Recognition of a TusA family sulfurtransferase by a nanobody

A surface that mixes hydrophobic and charged groups poses a double problem: a binder must cover the former while replacing the water it strips from the latter. The site considered here, on a TusA family sulfurtransferase from a Clostridia bacterium, is such a surface, formed by a helix and the neighboring edge of a β-sheet. Every structure below is a model, and every effect on binding is a computed judgment of the modelled interface, not a measurement.

Target sequence: MANYYLDLTGFVCPVPLIRTKEKIKELADGDILSIKTEHPRAVRNIMDWAYHEGYSFDVDDEENGVWFITLRKGQEEPDESR

Starting nanobody: EVQLVESGGGLVQPGGSLRLSCAASGSIGRILEEAWYRQAPGKGRELVAGIILGRATYYADSVKGRFTISRDNAKNTLYLQMNSLRPEDTAVYYCAFWLRRRGSPRPQLYWGQGTLVTVSS

A model of the two together, with the target as the first chain:
């Protein structure tokens, strides 16, 4: 399990999501990606995308207008059908 | 279990105001985001406004300055104050919560049933 970091402050939608999608392709299942952004709308868009991919995620802030999304690559639901 | 119930929709003339409420109940857990969406007939569901971690609000450009999202923590209720309503605001409005529930491996999105807002002369 490796930890990666992506600083996307200064970018506006849709760039933060696009760059997150590009970065996640370089990661292995179980790896962690932490994303920094200044825009709540980017946080929201990344959460929605991560959910549809099946990833686990969480959100925190530093109370200075900077947001962190932490996500873990890999499916968290049964692939089930099972 | 989680239940979201919207109320406050109705028929209003252009320029009028409505206040929507979304009452949340059940094992809520940690709220990552609470938001209002709307869906006009024949269109996709679109984001209207949201609150992240109960602290940062955001709005779609089409409603900024006219709509205000807010939360009453004591009542666990999300509000949308809609002022200066226009015919294009006509839609079914839904509240939605991103919740991380205890024991769940990932956050899940929960939806209310929707409340109809009609803006017409």
């Amino acid at each position: 399990m490796a930890n990666y970091y992506l600083d996307l402050t200064g970018f506006v939608c849709p760039v933060p999501l696009i760059r997150t999608k590009e970065k996640i392709k370089e990661l292995a299942d179980g790896d962690i990606l932490s994303i920094k952004t200044e825009h709540p709308r980017a946080v929201r868009n990344i959460m929605d995308w991560a959910y549809h991919e099946g990833y686990s995620f969480d959100v925190d802030d530093e109370e200075n207008g900077v947001w962190f999304i932490t996500l873990r690559k890999g499916q968290e639901e049964p692939d089930e059908s099972r | 279990e989680v239940q979201l119930v919207e109320s406050g929709g109705g028929l209003v003339q252009p320029g009028g105001s409505l206040r929507l409420s979304c009452a949340a109940s059940g094992s809520i857990g940690r709220i990552l985001e609470e938001a209002w969406y709307r869906q006009a007939p024949g269109k996709g569901r679109e984001l209207v406004a949201g609150i992240i971690l109960g602290r940062a609000t955001y709005y779609a450009d089409s409603v900024k300055g006219r709509f205000t999202i807010s939360r009453d923590n004591a009542k666990n209720t999300l509000y949308l104050q809609m002022n200066s309503l226009r015919p294009e605001d006509t839609a079914v409005y839904y509240c939605a919560f991103w919740l991380r529930r205890r024991g769940s491996p990932r956050p899940q999105l929960y939806w209310g049933q929707g409340t109809l807002v009609t803006v017409s002369s």

Residues are numbered sequentially along each chain, not by an antibody scheme. At the outset, the nanobody's CDR2 lies over target P40, V43 and W67, while CDR3 reaches M47, Y51 and F57. Binder R30, in CDR1, pairs with target D58 and D60, and framework Y37 and L47 meet target R44. Each round makes substitutions in the running best, initially this design, and is compared with it.

1. I52G/P107K is predicted to destabilize the complex greatly. Binder I52, in CDR2, rests against target P40, V43 and W67, and P107, in CDR3, against F57. The variant has no reliable docking, so its contacts are unknown. Glycine plausibly leaves a hydrophobic patch uncovered, while lysine replaces a rigid ring with a flexible, charged chain.

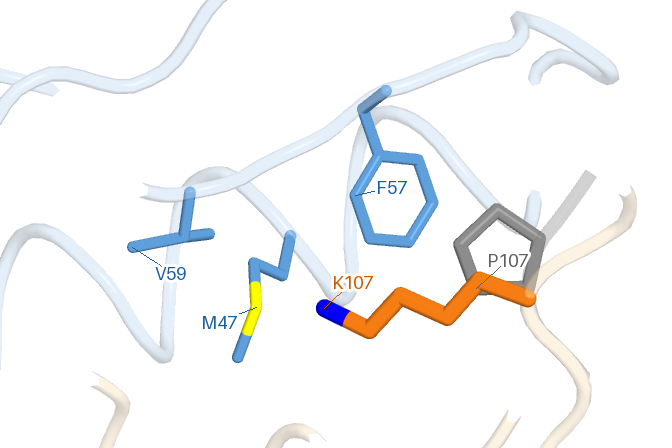
P107K near target M47, F57 and V59, with the variant laid onto the earlier pose; the old side chain is gray, the new one orange and target residues blue. Throughout, dashed lines are the polar contacts of just the one model drawn; the description keeps to bonds found in a majority of the models.

2. With L53P/P105L, predicted affinity falls. Binder L53 in CDR2 covers target V59, D60 and W67, while P105 in CDR3 touches E76 and hydrogen-bonds through its backbone to S56. The variant cannot be placed with confidence. Moving proline out of one loop and into another could reshape either.

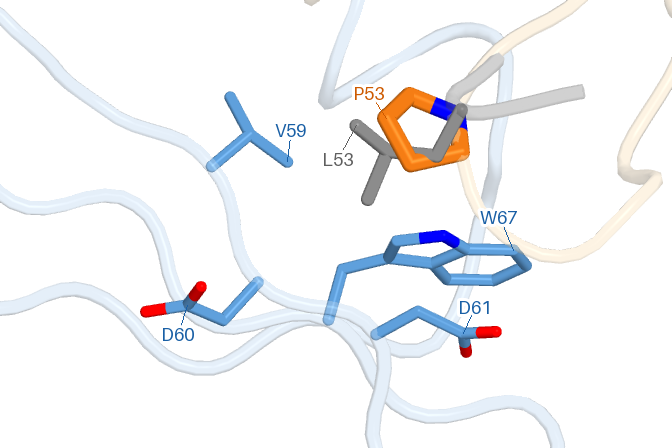
L53P beside target V59, D60, D61 and W67.

3. L32T/P105E also lowers predicted affinity, and the binding geometry becomes uncertain. Binder L32, in CDR1, only grazes target M47, F57 and D58, but threonine may shield that largely nonpolar spot less well. Glutamate at 105 would bring a negative charge near target E76, a possible source of repulsion.

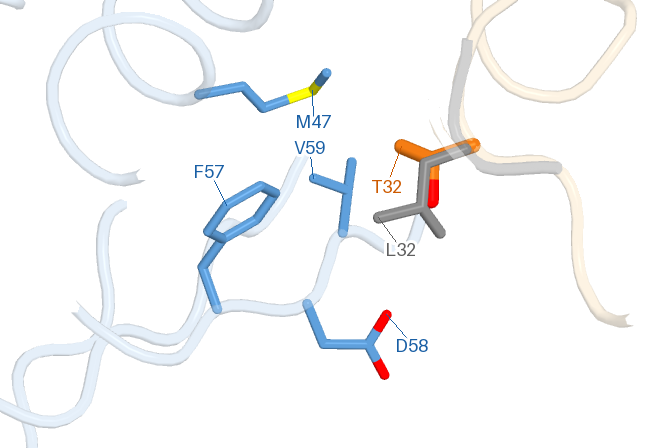
L32T with target M47, F57, D58 and V59.

4. A steep fall in predicted affinity follows E33M/I52K, with no dependable model of the complex. Binder E33, in CDR1, lies against target R44 and M47, so methionine removes an acid from beside a base. Lysine at 52 would bring a charge into the patch formed by P40, V43 and W67. Either could be costly.

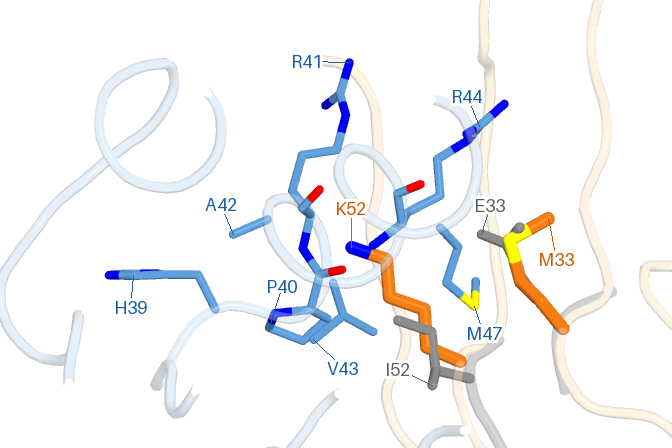
I52K and E33M, laid onto the earlier pose, near target P40, V43, R44 and M47.

5. I52L/S104R is predicted to stabilize the complex and becomes the running best, so both substitutions carry forward. Binder L52 meets the same target residues as isoleucine, P40, V43 and W67, and position 104 in CDR3 makes no persistent contact as serine or arginine. The contacts therefore do not explain the gain. Leucine, branching farther from the backbone, may fit better, but the round does not isolate it.

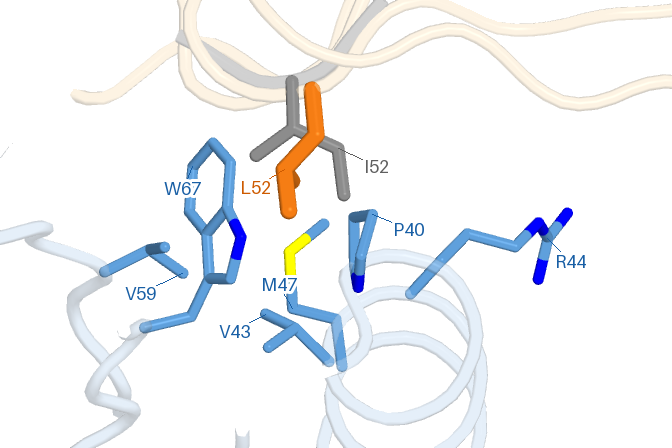
I52L among target P40, V43, M47, V59 and W67.

6. P105L/Q108H is predicted to destabilize the complex. Binder position 105 gives up its backbone hydrogen bond to target S56, and the leucine only brushes S56, E76 and E77. H108 in CDR3 reaches target Y51, whereas glutamine had no lasting partner, and binder R55 adds contact with D61. These additions apparently fail to offset the cost of the pair.

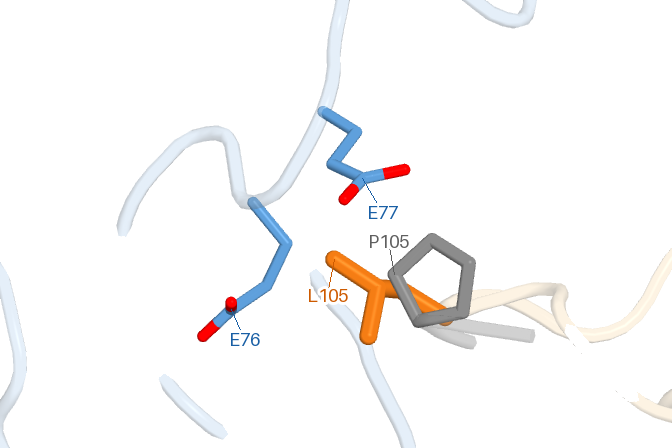
P105L near target E76 and E77.

7. Predicted affinity falls with R100L/P105L. Binder R100, in CDR3, forms a salt bridge with target D58 and a hydrogen bond to the F57 backbone. Leucine still touches D58 but can supply neither bond, a likely penalty. Position 105 again loses its bond to S56; elsewhere, binder R106 gains contact with target Y55 and binder Y58 leaves P40.

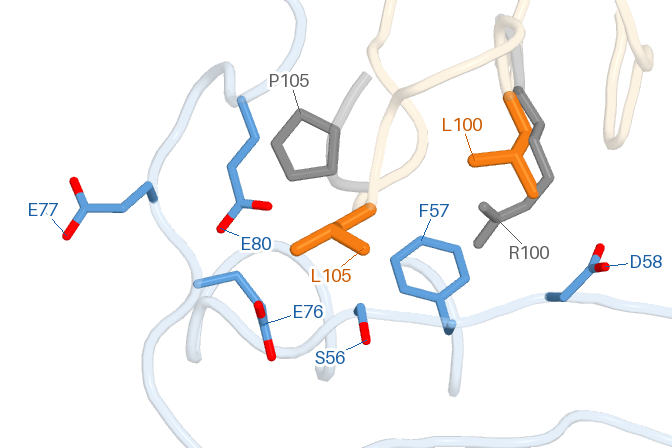
R100L and P105L with target S56, F57, D58, E76 and E77.

8. L52Y/R106M is predicted to be strongly destabilizing, and no trustworthy pose emerges. Tyrosine may be too bulky for the space binder L52 fills. Binder R106, in CDR3, hydrogen-bonds to the backbone of target Y51 and Y55, near the end of the helix. Methionine offers length but no side-chain donor to take over that role.

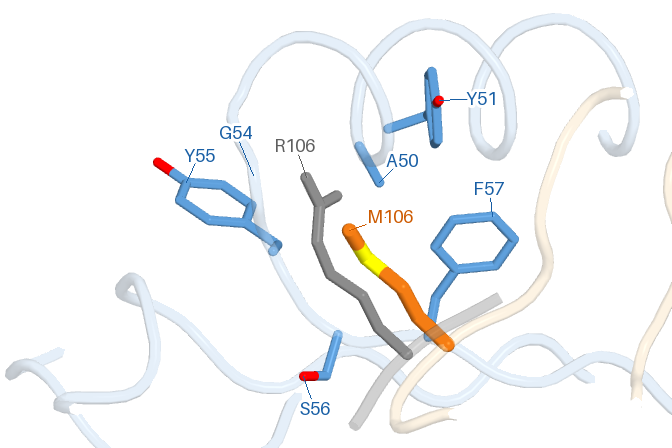
R106M beside target Y51, G54, Y55 and S56.

9. For R55P/R106N, predicted affinity drops. Proline in CDR2 abolishes the salt bridge from binder R55 to target D61. N106 bonds to E76 and the backbone of Y55 and F57, but releases Y51. Binder L53 gains a backbone hydrogen bond to W67, while R30 loses its bonds to D58 and V59, and R100 its close fit to D58. The new hydrogen bonds seem a poor exchange for the lost charge pairing.

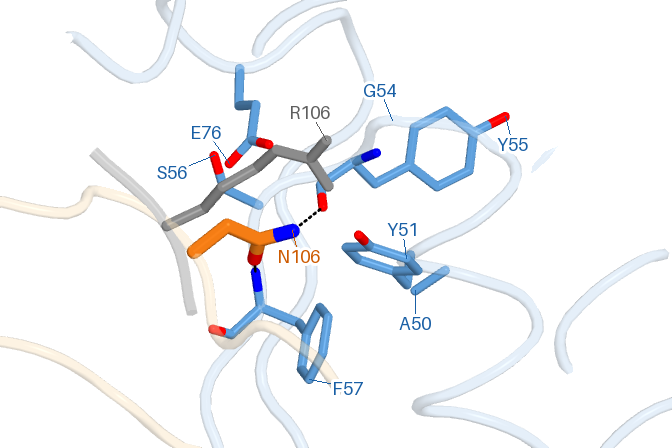
R106N with target Y51, Y55, S56, F57 and E76.

10. L32D/L52Y brings a large fall in predicted affinity and leaves the docking unresolved. In the running best, binder L32 leans on target F57; aspartate would put a charge beside that ring and near the like-charged D58. Y52 may again crowd P40, V43 and W67, although it is never tested alone.

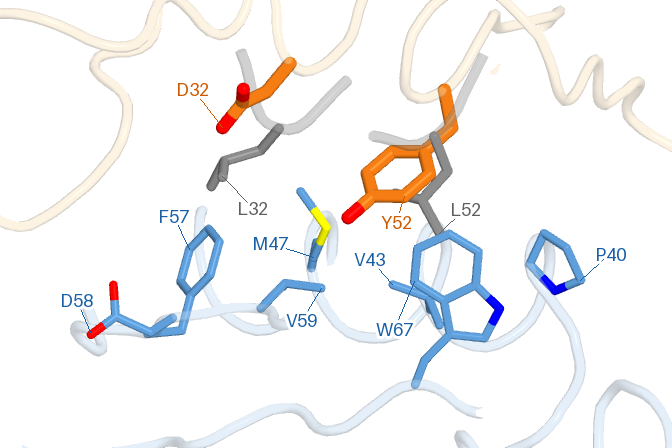
L52Y and L32D near target P40, V43, F57, D58 and W67.

11. L52G/R55E is predicted to destabilize the complex severely, leaving no credible arrangement of the partners. Glycine removes the binder side chain that covers target P40, V43 and W67, as in round 1. Glutamate at 55 would turn the attraction to target D61 into repulsion.

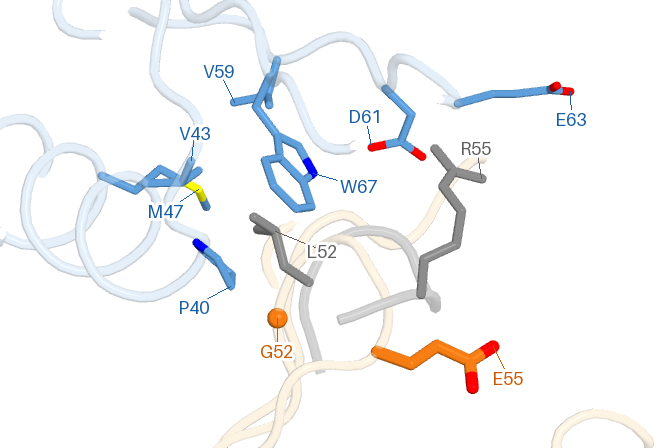
L52G and R55E with target P40, V43, D61 and W67.

12. Under L53G/R100L, predicted affinity declines. Binder L53 spans target V59, D60, D61 and W67, whereas glycine keeps only a faint touch on W67. L100 hardly reaches D58 and, as in round 7, lacks arginine's salt bridge and hydrogen bond. Both losses probably weaken the hold on the target's strand.

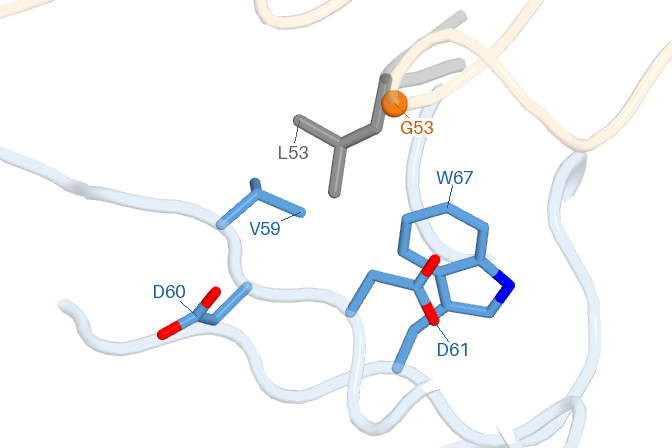
L53G beside target V59, D60, D61 and W67.

13. L53M/P107L is predicted to destabilize the complex. Binder M53 retains target V59, D60 and W67, and L107 adds D58 to the F57 contact, but the nanobody shifts. Binder L32 now reaches V59, R106 pairs with E76, and L109 meets Y51. Meanwhile binder R30 loses its bonds to D58, V59 and D60, suggesting that conservative local changes can cost a polar anchor elsewhere.

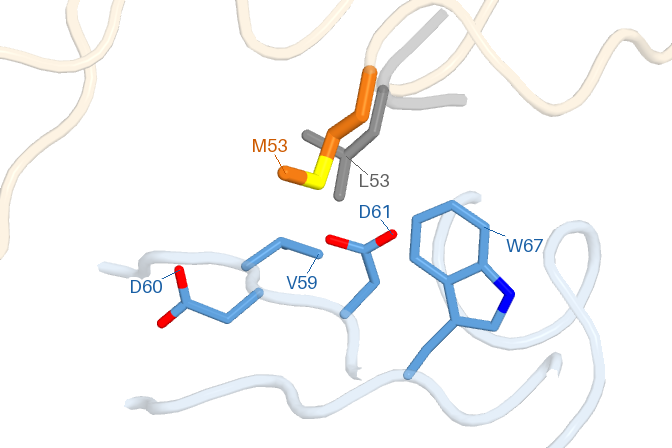
L53M with target V59, D60, D61 and W67.

14. L52N/R100K reduces predicted affinity, and the pose is indeterminate. Asparagine approaches leucine in size but presents a polar amide to target P40, V43 and W67. Lysine preserves the charge at binder position 100, yet may not engage D58 and the F57 backbone together as arginine's broad guanidinium can.

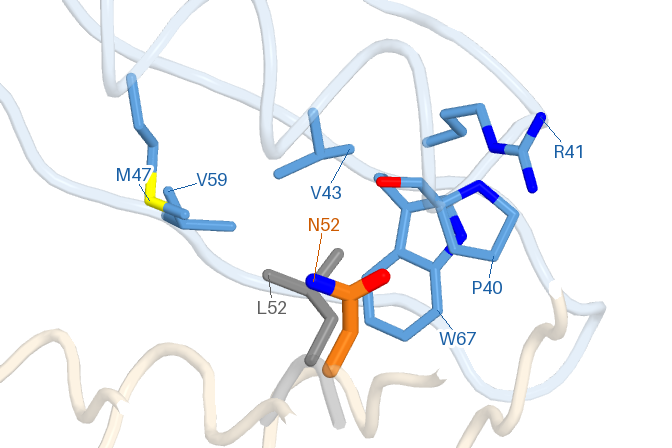
L52N among target P40, V43, V59 and W67.

15. Predicted affinity falls sharply with L32N/L52I, and the nanobody has no well-defined placement. Isoleucine at binder position 52 already covers target P40, V43 and W67 in the starting design. Suspicion therefore leans toward N32, which replaces a nonpolar contact on F57 with an amide, though the reversion may contribute.

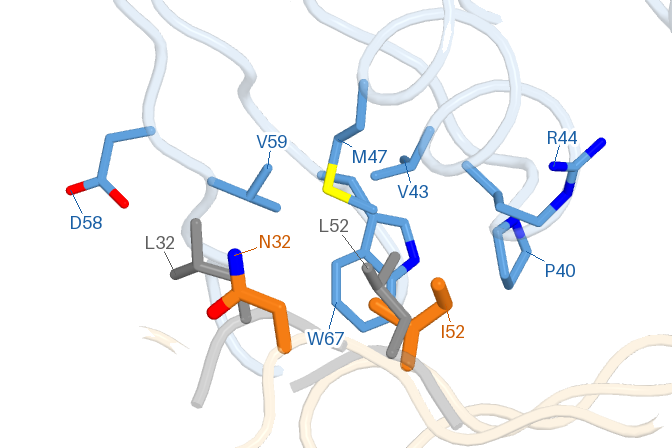
L52I and L32N near target P40, V43, M47, D58 and W67.

16. L32Y/Y58F is predicted to destabilize the complex. Binder Y32 leaves target F57 for V59 and a hydrogen bond to D58. In CDR2, F58 lacks tyrosine's hydroxyl and keeps P40 but loses R44. Binder L52 and R55 gain contacts, while L47, L53 and A56 part from target R44, D60 and W67, respectively. The looser hold around R44 may outweigh the new bond.

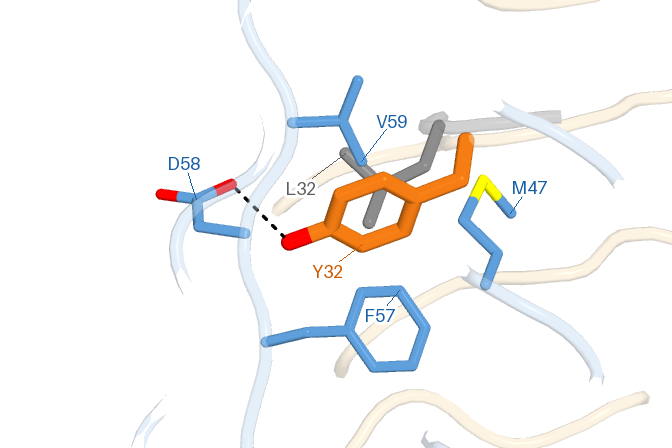
L32Y with target M47, F57, D58 and V59.

17. W98Y/P105L is predicted to stabilize the complex greatly and becomes the running best. In CDR3, binder Y98 keeps tryptophan's contacts with target M47, Y51 and F57 and adds a hydrogen bond to D48. L105 trades the S56 bond for contact with P78, while binder L52 gains V59 and L109 gains Y51. Since P105L accompanies losses in rounds 2, 6 and 7, tyrosine is the likelier source of the gain, although neither substitution is tested alone.

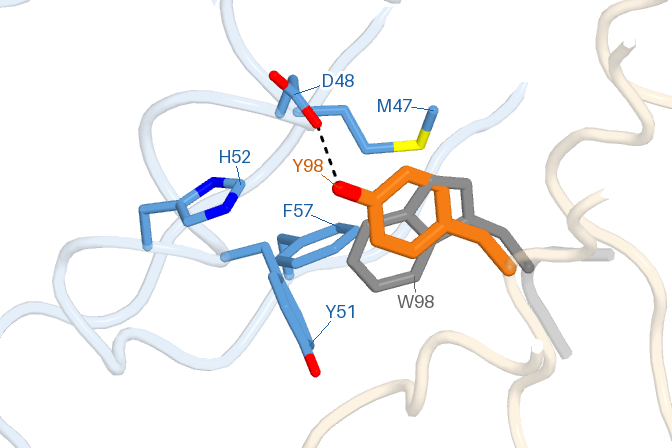
W98Y among target M47, D48, Y51 and F57.

The best design overall carries I52L/W98Y/S104R/P105L. Its interface is modelled with confidence, and its predicted affinity is far above that of the start.

Final sequence: EVQLVESGGGLVQPGGSLRLSCAASGSIGRILEEAWYRQAPGKGRELVAGILLGRATYYADSVKGRFTISRDNAKNTLYLQMNSLRPEDTAVYYCAFYLRRRGRLRPQLYWGQGTLVTVSS

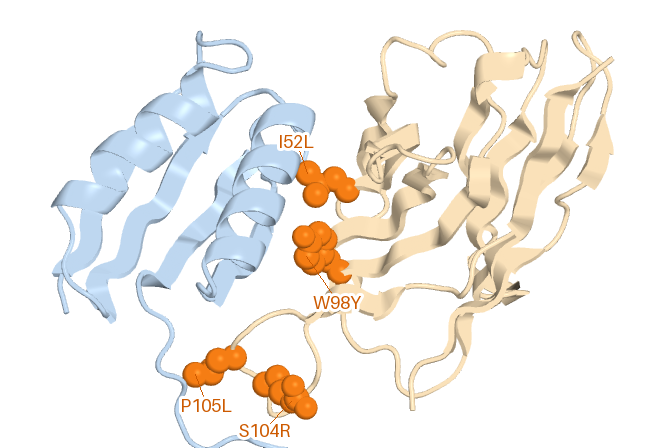
The final complex, with the target pale blue, the binder pale orange and side chains that differ from the start as orange spheres.

The predictions favor a binder that covers two hydrophobic patches. The one around target P40, V43, V59 and W67 suits medium aliphatic side chains, here leucines at binder positions 52 and 53. The other, around M47, Y51 and F57, suits an aromatic ring at 98, preferably a tyrosine that also bonds to D48, with L32, P107 and L109 alongside.

Around these patches, they favor complementary charge: binder R30, R55 and R100 along the acidic strand bearing D58, D60 and D61, and R106 toward E77 and the backbone near G54. Target R44 is met by binder E33, Y37, L47 and Y58. The separate value of R104 and L105 remains unsettled.

Because substitutions come in pairs, the cautions are inferences. The predictions argue against glycine, polar or bulky residues at 52, small polar or acidic residues at 32, replacing the interface arginines, and adding contacts at the expense of R30's hold on the strand.